Engineer: The target is a DUF5926 domain-containing protein from Frankiales, possibly just one domain of it.

Target sequence: MTSAYWCRMKERTHLRWVLPEAEDELLDALARLSVDRGLGLGPETRYVGSFRAHGLLVPVWDAPLDREAEAMEEPAVALRARLDEALATDQPLTAEQRRARSGLLSRQLTLN

Starting nanobody, numbered sequentially along the chain: EVQLVESGGGLVQAGGSLRLSCVASGITISGRSMAWYRQPPGNERDWVATIGRRVTAYADSVKGRFTVSRDNAKNTLYLQMNSLEPEDTATYYCWDYGTQIWGQGTLVTVSS

The two are predicted to dock like this:
């Protein structure tokens, strides 16, 4: 598990995950997961977007406000495993995956 | 309508084995990200295992004892549970990442 940060926001808890992969590789992997319907962390969570920090893409998920950070650790393990598989794939993105990638790019968050 | 129906739960002595099944209808499970969760009495649902297109991941508490798999021809997700412990007592649910639908659950009781 690399650098993951749990933040309580006004209405939701956010997981901000600083991942070491280059932006283009990470976006490709996220696009593959999006098409496979596997981009979420688990029940009642959703991918909300990403921002950039120090040249890296930082994806963000949300979860219910009362969700403890401890309860998010194992879902993050499951997501890391799926990301690793998607990053290891050598095949070009399909047309559907390229469309998903474009949608993910448009969901850039403003860092505060 | 998408439905997930779990079965295979029951009473078993510590050290024993059970195989849980989750039959899906309304979706084709091949290649989808799906998971098993469990809810111990009086507690929240905890992640147990996830299966993706070509990867599996497990909670630390079950790693080496439980195996998630699927039979695409029967549209069925499985959880093989070996070396069961009293702490494994819970209602087990299958869950689909894409639709976010739960099954109704199947109770597993592990006696000492």
């Amino acid at each position: 598990m690399t650098s993951a940060y749990w933040c309580r926001m006004k209405e939701r808890t956010h997981l901000r995950w600083v991942l070491p992969e280059a932006e283009d590789e990470l976006l490709d992997a996220l696009a593959r997961l999006s098409v496979d319907r596997g981009l979420g962390l688990g029940p009642e969570t959703r991918y909300v977007g990403s921002f950039r920090a120090h040249g890296l893409l930082v994806p963000v998920w949300d979860a219910p406000l009362d969700r403890e950070a401890e309860a998010m650790e194992e879902p993050a393990v499951a997501l890391r495993a799926r990301l690793d598989e998607a990053l290891a794939t050598d095949q070009p993105l399909t047309a559907e995956q390229r469309r998903a990638r474009s949608g993910l790019l448009s969901r850039q968050l403003t860092l505060n | 309508e998408v439905q997930l129906v779990e079965s295979g739960g029951g009473l078993v002595q510590a050290g024993g084995s059970l195989r849980l099944s989750c039959v899906a209808s309304g979706i084709t499970i091949s290649g989808r990200s799906m998971a098993w969760y469990r809810q111990p009495p009086g507690n929240e649902r905890d992640w147990v295992a996830t299966i993706g297109r070509r990867v599996t991941a497990y909670a630390d508490s079950v790693k080496g004892r439980f195996t998630v798999s699927r039979d695409n021809a029967k549209n069925t997700l499985y959880l093989q549970m070996n070396s069961l412990e009293p702490e494994d007592t819970a209602t087990y649910y299958c869950w689909d990442y894409g639709t976010q639908i739960w099954g109704q659950g199947t109770l597993v009781t592990v006696s000492s």

Analyst: Nothing here has been made or tested, so all structures and binding effects are predictions.

Engineer: The first step changes Tyr97 to His in the binder's CDR3. What happens?

Analyst: It underperforms badly in silico. Tyr97 lies against the target's Gly40 and Arg82 and hydrogen-bonds to that arginine. The histidine variant cannot be placed reliably, perhaps because the smaller ring cannot do both jobs.

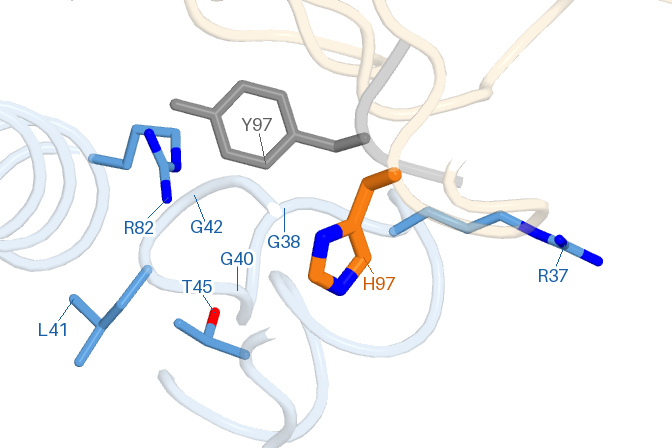
Tyr97 to His near the target's Gly40 and Arg82, with the old side chain gray, the new one orange and target residues blue. In every panel, a dashed line is a polar contact in that particular model; the text goes by what most predictions agree on, which may be fewer bonds.

Engineer: What about Arg53 to Lys in CDR2, with Trp95 to Tyr in CDR3?

Analyst: The calculation disfavors the pair. Arg53 forms a salt bridge with the target's Asp36, and Trp95 covers its Gly42 and Pro43. Lysine keeps the charge and tyrosine stays aromatic, yet the binding mode becomes uncertain. Either mutation could be responsible.

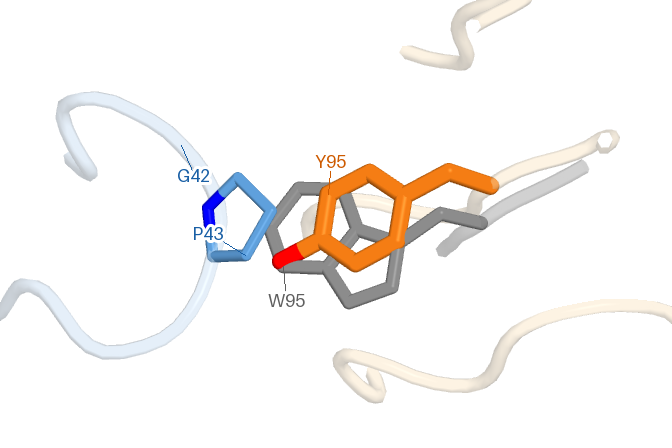
Trp95 to Tyr beside the target's Gly42 and Pro43.

Engineer: Suppose we change Tyr97 to Gln.

Analyst: That is predicted to impair binding severely, and no dependable pose emerges. Glutamine can hydrogen-bond, but it lacks the broad ring that probably suits the target's Gly40 and Arg82. The starting design remains the current lead.

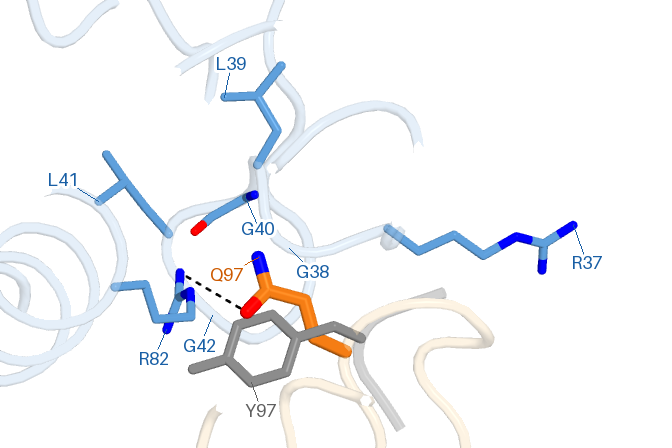
Tyr97 to Gln near the target's Gly40 and Arg82.

Engineer: How does Arg32 to Lys in CDR1 fare alongside Val55 to Thr in CDR2?

Analyst: This step outperforms in silico and becomes the current lead. Arg32 only grazes the target's Asp36, whereas lysine rests against Asp36 and Arg37 and hydrogen-bonds to the Val35 backbone. Thr55 keeps valine's contact with the target's Glu85 but loses Ala81 and Arg82. The target's Arg37 also trades a backbone hydrogen bond with the binder's Gly98 for one with Thr28, plus a salt bridge with Asp96. This step alone cannot divide the credit.

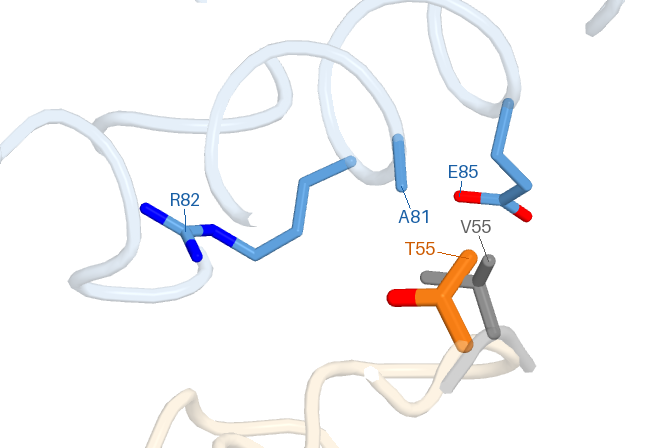
Val55 to Thr beside the target's Ala81, Arg82 and Glu85.

Engineer: From there, what does Lys32 to Pro do?

Analyst: It is disfavored by the calculation. Proline still touches the target's Arg37 but gives up Asp36 and the bond to Val35. The binder's Ser33 gains a hydrogen bond to the target's Arg82 while losing its backbone bond to Asp36. Proline's rigid ring may distort this part of CDR1.

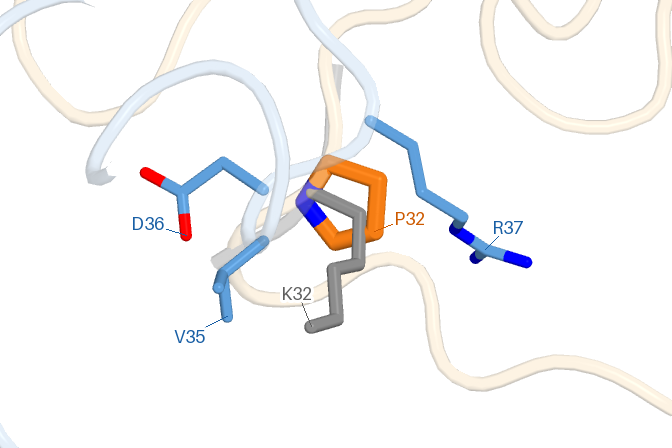
Lys32 to Pro near the target's Val35, Asp36 and Arg37.

Engineer: And Thr55 to Ser with Ala57 to Gly, both in CDR2?

Analyst: Predicted binding is heavily impaired, with no trustworthy placement. Thr55 meets the target's Glu85 and Ala57 its Ala78. Each mutation removes a methyl group, which may leave too little surface against that helix.

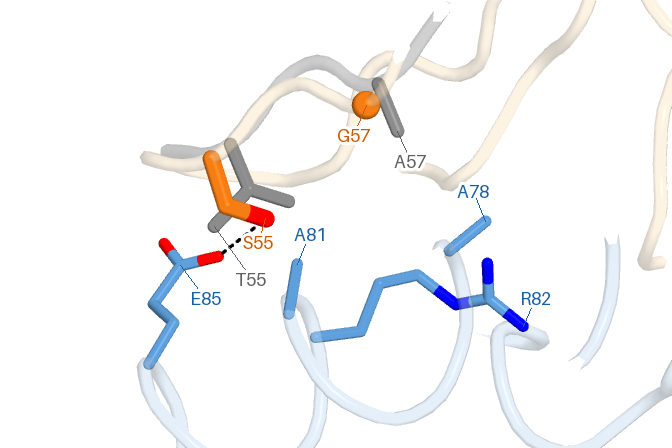
Thr55 to Ser and Ala57 to Gly facing the target's Ala78, Ala81, Arg82 and Glu85.

Engineer: Then take Ala57 to Met, with Gln100 to Thr in CDR3.

Analyst: The calculation strongly disfavors them and leaves the pose unresolved. Methionine may crowd the target's Ala78, where alanine fits. Threonine may be too short for Gln100's hydrogen bond to the backbone of the target's Thr45. The two effects cannot be separated.

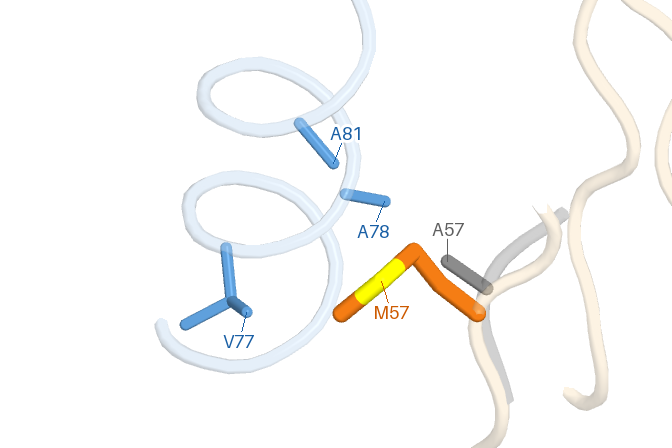
Ala57 to Met near the target's Val77, Ala78 and Ala81.

Engineer: What comes of Tyr97 to Arg together with Gly98 to Ala?

Analyst: They underperform by a wide margin in silico, without a reliable complex. Arginine would replace the ring on the target's Gly40 and Arg82 with a positive charge, which Arg82 could repel. Gly98 only brushes the target's Arg37, though alanine might restrict the CDR3 backbone.

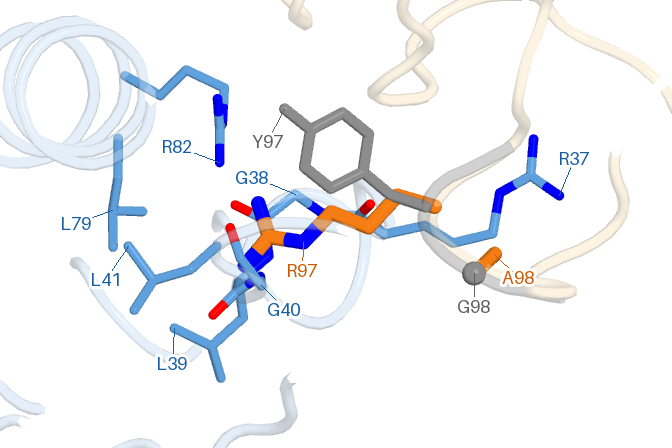
Tyr97 to Arg and Gly98 to Ala, laid onto the earlier design's pose near the target's Arg37, Gly40 and Arg82.

Engineer: Next is Gly31 to Asp in CDR1, with Thr50 to Ser in CDR2.

Analyst: This step is predicted to improve binding, so both mutations enter the current lead. Their own contacts don't explain it: before and after, position 31 skims the target's Asp36, and position 50 its Ala78 and Arg82. Elsewhere, the binder's Tyr97 recovers its hydrogen bond to Arg82, while Arg53 loses some packing against Asp36, so the benefit may be indirect.

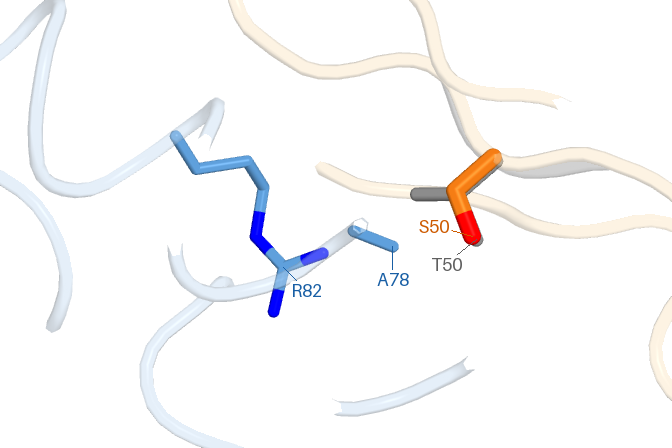
Thr50 to Ser near the target's Ala78 and Arg82.

Engineer: How about Ser33 to Arg in CDR1 and Arg54 to Lys in CDR2?

Analyst: The pair is sharply disfavored by the calculation, and its position on the target is unclear. Ser33 makes a backbone-to-backbone hydrogen bond with the target's Asp36, where a bulky arginine might not fit. Arg54 holds the target's Glu85 through packing, a salt bridge and a backbone hydrogen bond, which lysine may not fully reproduce.

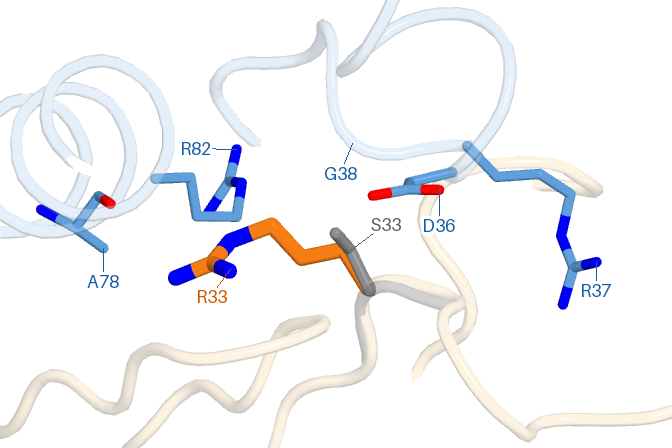
Ser33 to Arg, laid onto the earlier design's pose near the target's Asp36, Arg37 and Arg82.

Engineer: And Ser33 to Asn alone?

Analyst: It underperforms greatly in silico, despite added contacts. Asparagine keeps the backbone bond to the target's Asp36, adds another hydrogen bond to that backbone, and touches Arg37 and Gly38. However, the binder's Tyr97 loses its bond to the target's Arg82. A larger residue here may disturb its neighbors.

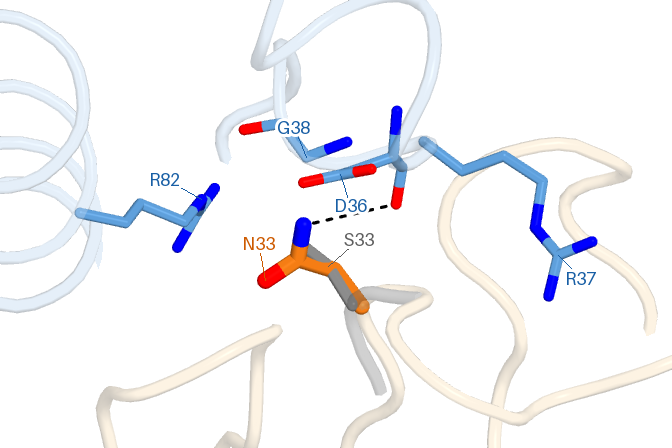
Ser33 to Asn among the target's Asp36, Arg37, Gly38 and Arg82.

Engineer: What if we change Thr55 to Val, the starting residue?

Analyst: The calculation favors it, making this the current lead. Threonine touches only the target's Glu85, while valine spans Ala81, Arg82 and Glu85 and makes a backbone hydrogen bond to Glu85. The binder's Trp47 does lose contact with the target's Pro75. A methyl in place of the hydroxyl probably suits the helix's nonpolar surface. It also suggests that Lys32 drove the earlier paired gain, although the background has since changed.

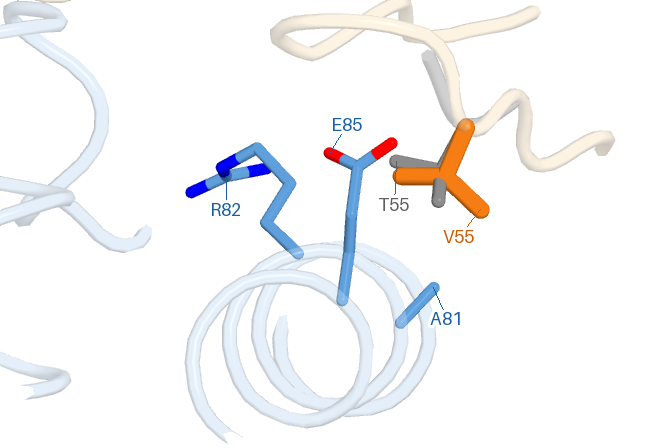
Thr55 to Val against the target's Ala81, Arg82 and Glu85.

Engineer: Where does Arg53 to Trp leave us?

Analyst: With a large predicted impairment of binding. The salt bridge to the target's Asp36 disappears, and tryptophan instead meets its Arg37 and Glu85. In the binder's CDR1, Asp31 and Ser33 gain contacts, but Thr28 and Lys32 lose their hydrogen bonds. New packing apparently cannot make up for those losses.

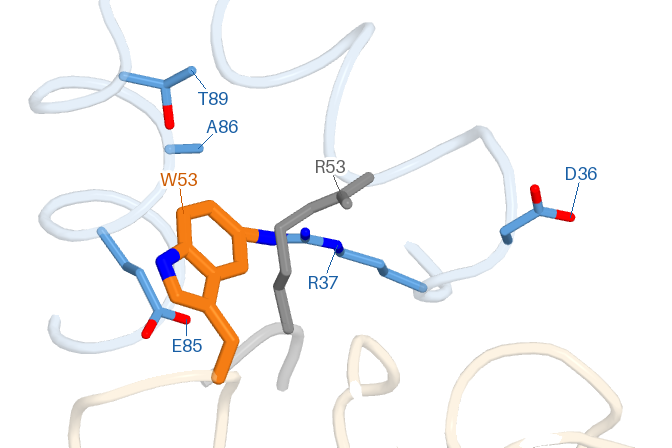
Arg53 to Trp near the target's Asp36, Arg37 and Glu85.

Engineer: Consider Arg53 to Lys with Gln100 to Tyr.

Analyst: In silico they underperform markedly, with no settled pose. The mutations put at risk both the salt bridge to the target's Asp36 and glutamine's hydrogen bonds to the backbone of its Glu44 and Thr45. Lys53 has now appeared in two disfavored pairs, but never alone.

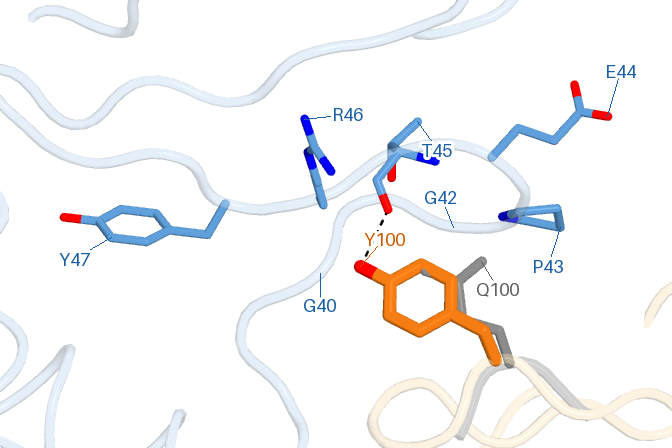
Gln100 to Tyr near the target's Pro43, Glu44 and Thr45.

Engineer: What do Asp31 to Ser and Val55 to Met give?

Analyst: A variant the calculation strongly disfavors. Ser31 grazes the target's Asp36 just as aspartate does, and Met55 keeps valine's contacts with the target's Ala81, Arg82 and Glu85. The contacts offer no explanation, and neither mutation can be singled out.

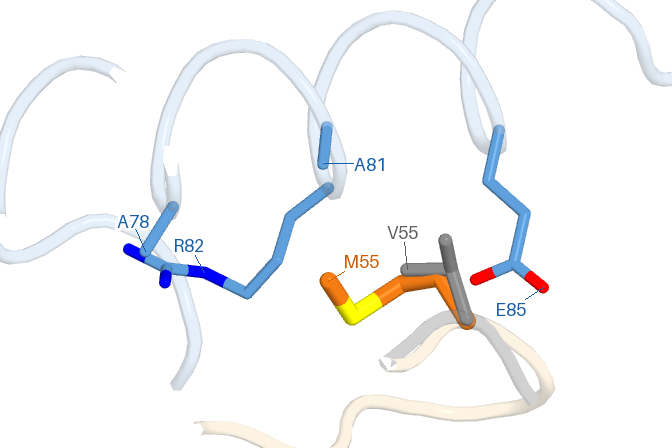
Val55 to Met beside the target's Ala81, Arg82 and Glu85.

Engineer: How about Thr28 to Ser in CDR1, with Ser50 to Trp?

Analyst: Binding is predicted to be badly impaired, and the placement becomes doubtful. Thr28 bonds to the target's Arg37 through its backbone, which serine could in principle preserve. Ser50 lightly touches the target's Ala78 and Arg82, so crowding by tryptophan is plausible, though not isolated.

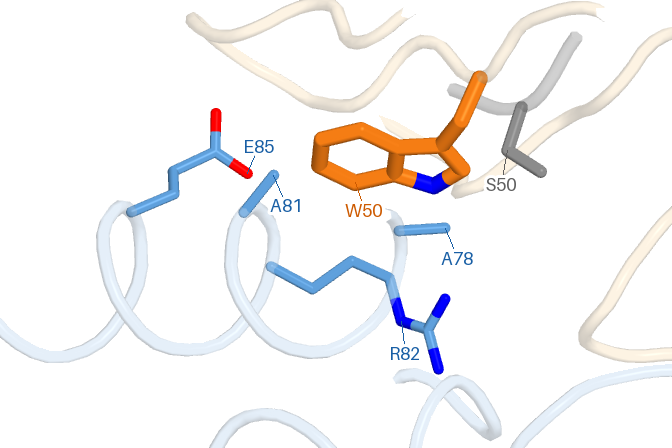
Ser50 to Trp facing the target's Ala78 and Arg82.

Engineer: And Thr28 to Asn?

Analyst: Predicted binding is essentially unchanged, so the current lead keeps threonine. Asparagine retains the hydrogen bond to the target's Arg37, probably because it comes from the binder's backbone.

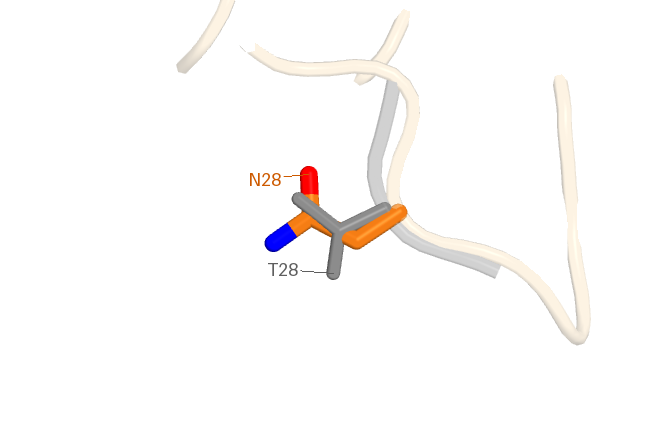
Thr28 to Asn, with no target residue close enough to be drawn.

Engineer: What does Tyr97 to Leu do?

Analyst: It underperforms severely in silico and yields no credible pose. Leucine is hydrophobic, but has neither a flat face for the target's Gly40 nor a hydroxyl for its Arg82. Together with the other replacements, this suggests the site wants tyrosine's combination of shape and polarity.

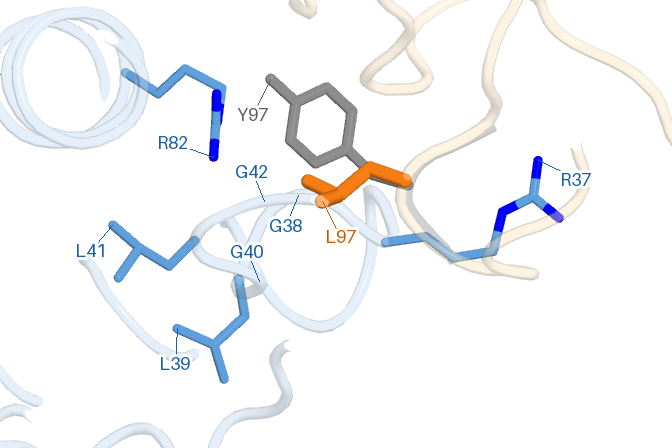
Tyr97 to Leu near the target's Gly40 and Arg82.

Engineer: And Ser33 to Pro with Gln100 to Asn?

Analyst: They are heavily disfavored by the calculation, and the binder shifts position. Proline touches the target's Asp36 and Gly38, but has no backbone NH to donate, and serine's bond to Asp36 is gone. The shorter Asn100 loses the bonds to the target's Glu44 and Thr45 and just brushes Pro43. The binder's Thr28 and Lys32 lose their hydrogen bonds too.

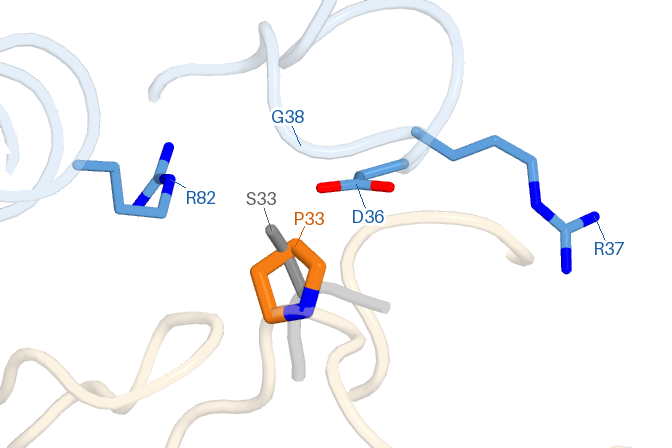
Ser33 to Pro near the target's Asp36, Arg37 and Gly38.

Engineer: Which design is best overall?

Analyst: The current lead, which differs from the start by Gly31 to Asp, Arg32 to Lys and Thr50 to Ser. It far outperforms the start in silico, although confidence in its interface is only moderate.

Final sequence: EVQLVESGGGLVQAGGSLRLSCVASGITISDKSMAWYRQPPGNERDWVASIGRRVTAYADSVKGRFTVSRDNAKNTLYLQMNSLEPEDTATYYCWDYGTQIWGQGTLVTVSS

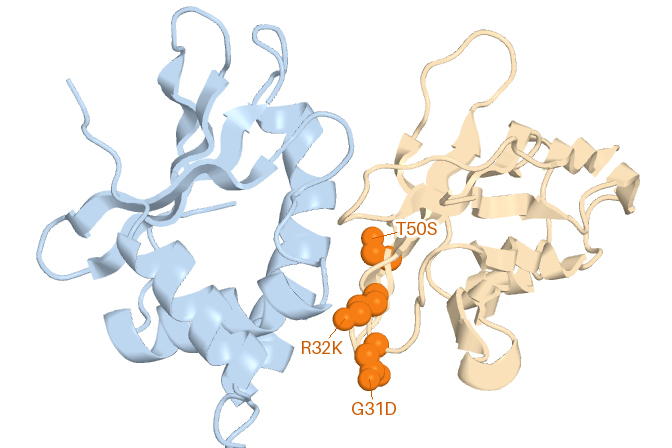
The whole final complex, with the target pale blue, the binder pale orange and side chains that differ from the start as orange spheres.

Engineer: So what does this target want from a binder?

Analyst: Around the target's Val35 to Arg37, the predictions favor Lys32, a small Ser33, and salt bridges from Arg53 to Asp36 and Asp96 to Arg37. Position 28 contributes its backbone and accepts threonine or asparagine. Tyr97 links the target's Gly40 and Arg82, and every variant replacing it is strongly disfavored.

Along the target's helix from Glu74 to Glu85, the favored design uses Trp47, compact nonpolar Val55 and Ala57, and the backbone of Arg54. The target's Pro43 is covered by the binder's aromatic Tyr37, Trp95 and Trp102, while Gln100 reaches the backbone of the target's Glu44 and Thr45. Asp31 and Ser50 are favored as a pair.

The predictions argue against proline at binder position 32, asparagine at 33 and tryptophan at 53. Less firmly, since those mutations come in pairs, they discourage bulk at 50, resizing 55 or 57, and replacing Gln100. Extra contacts appear to be a poor trade when they cost the existing hydrogen bonds and salt bridges.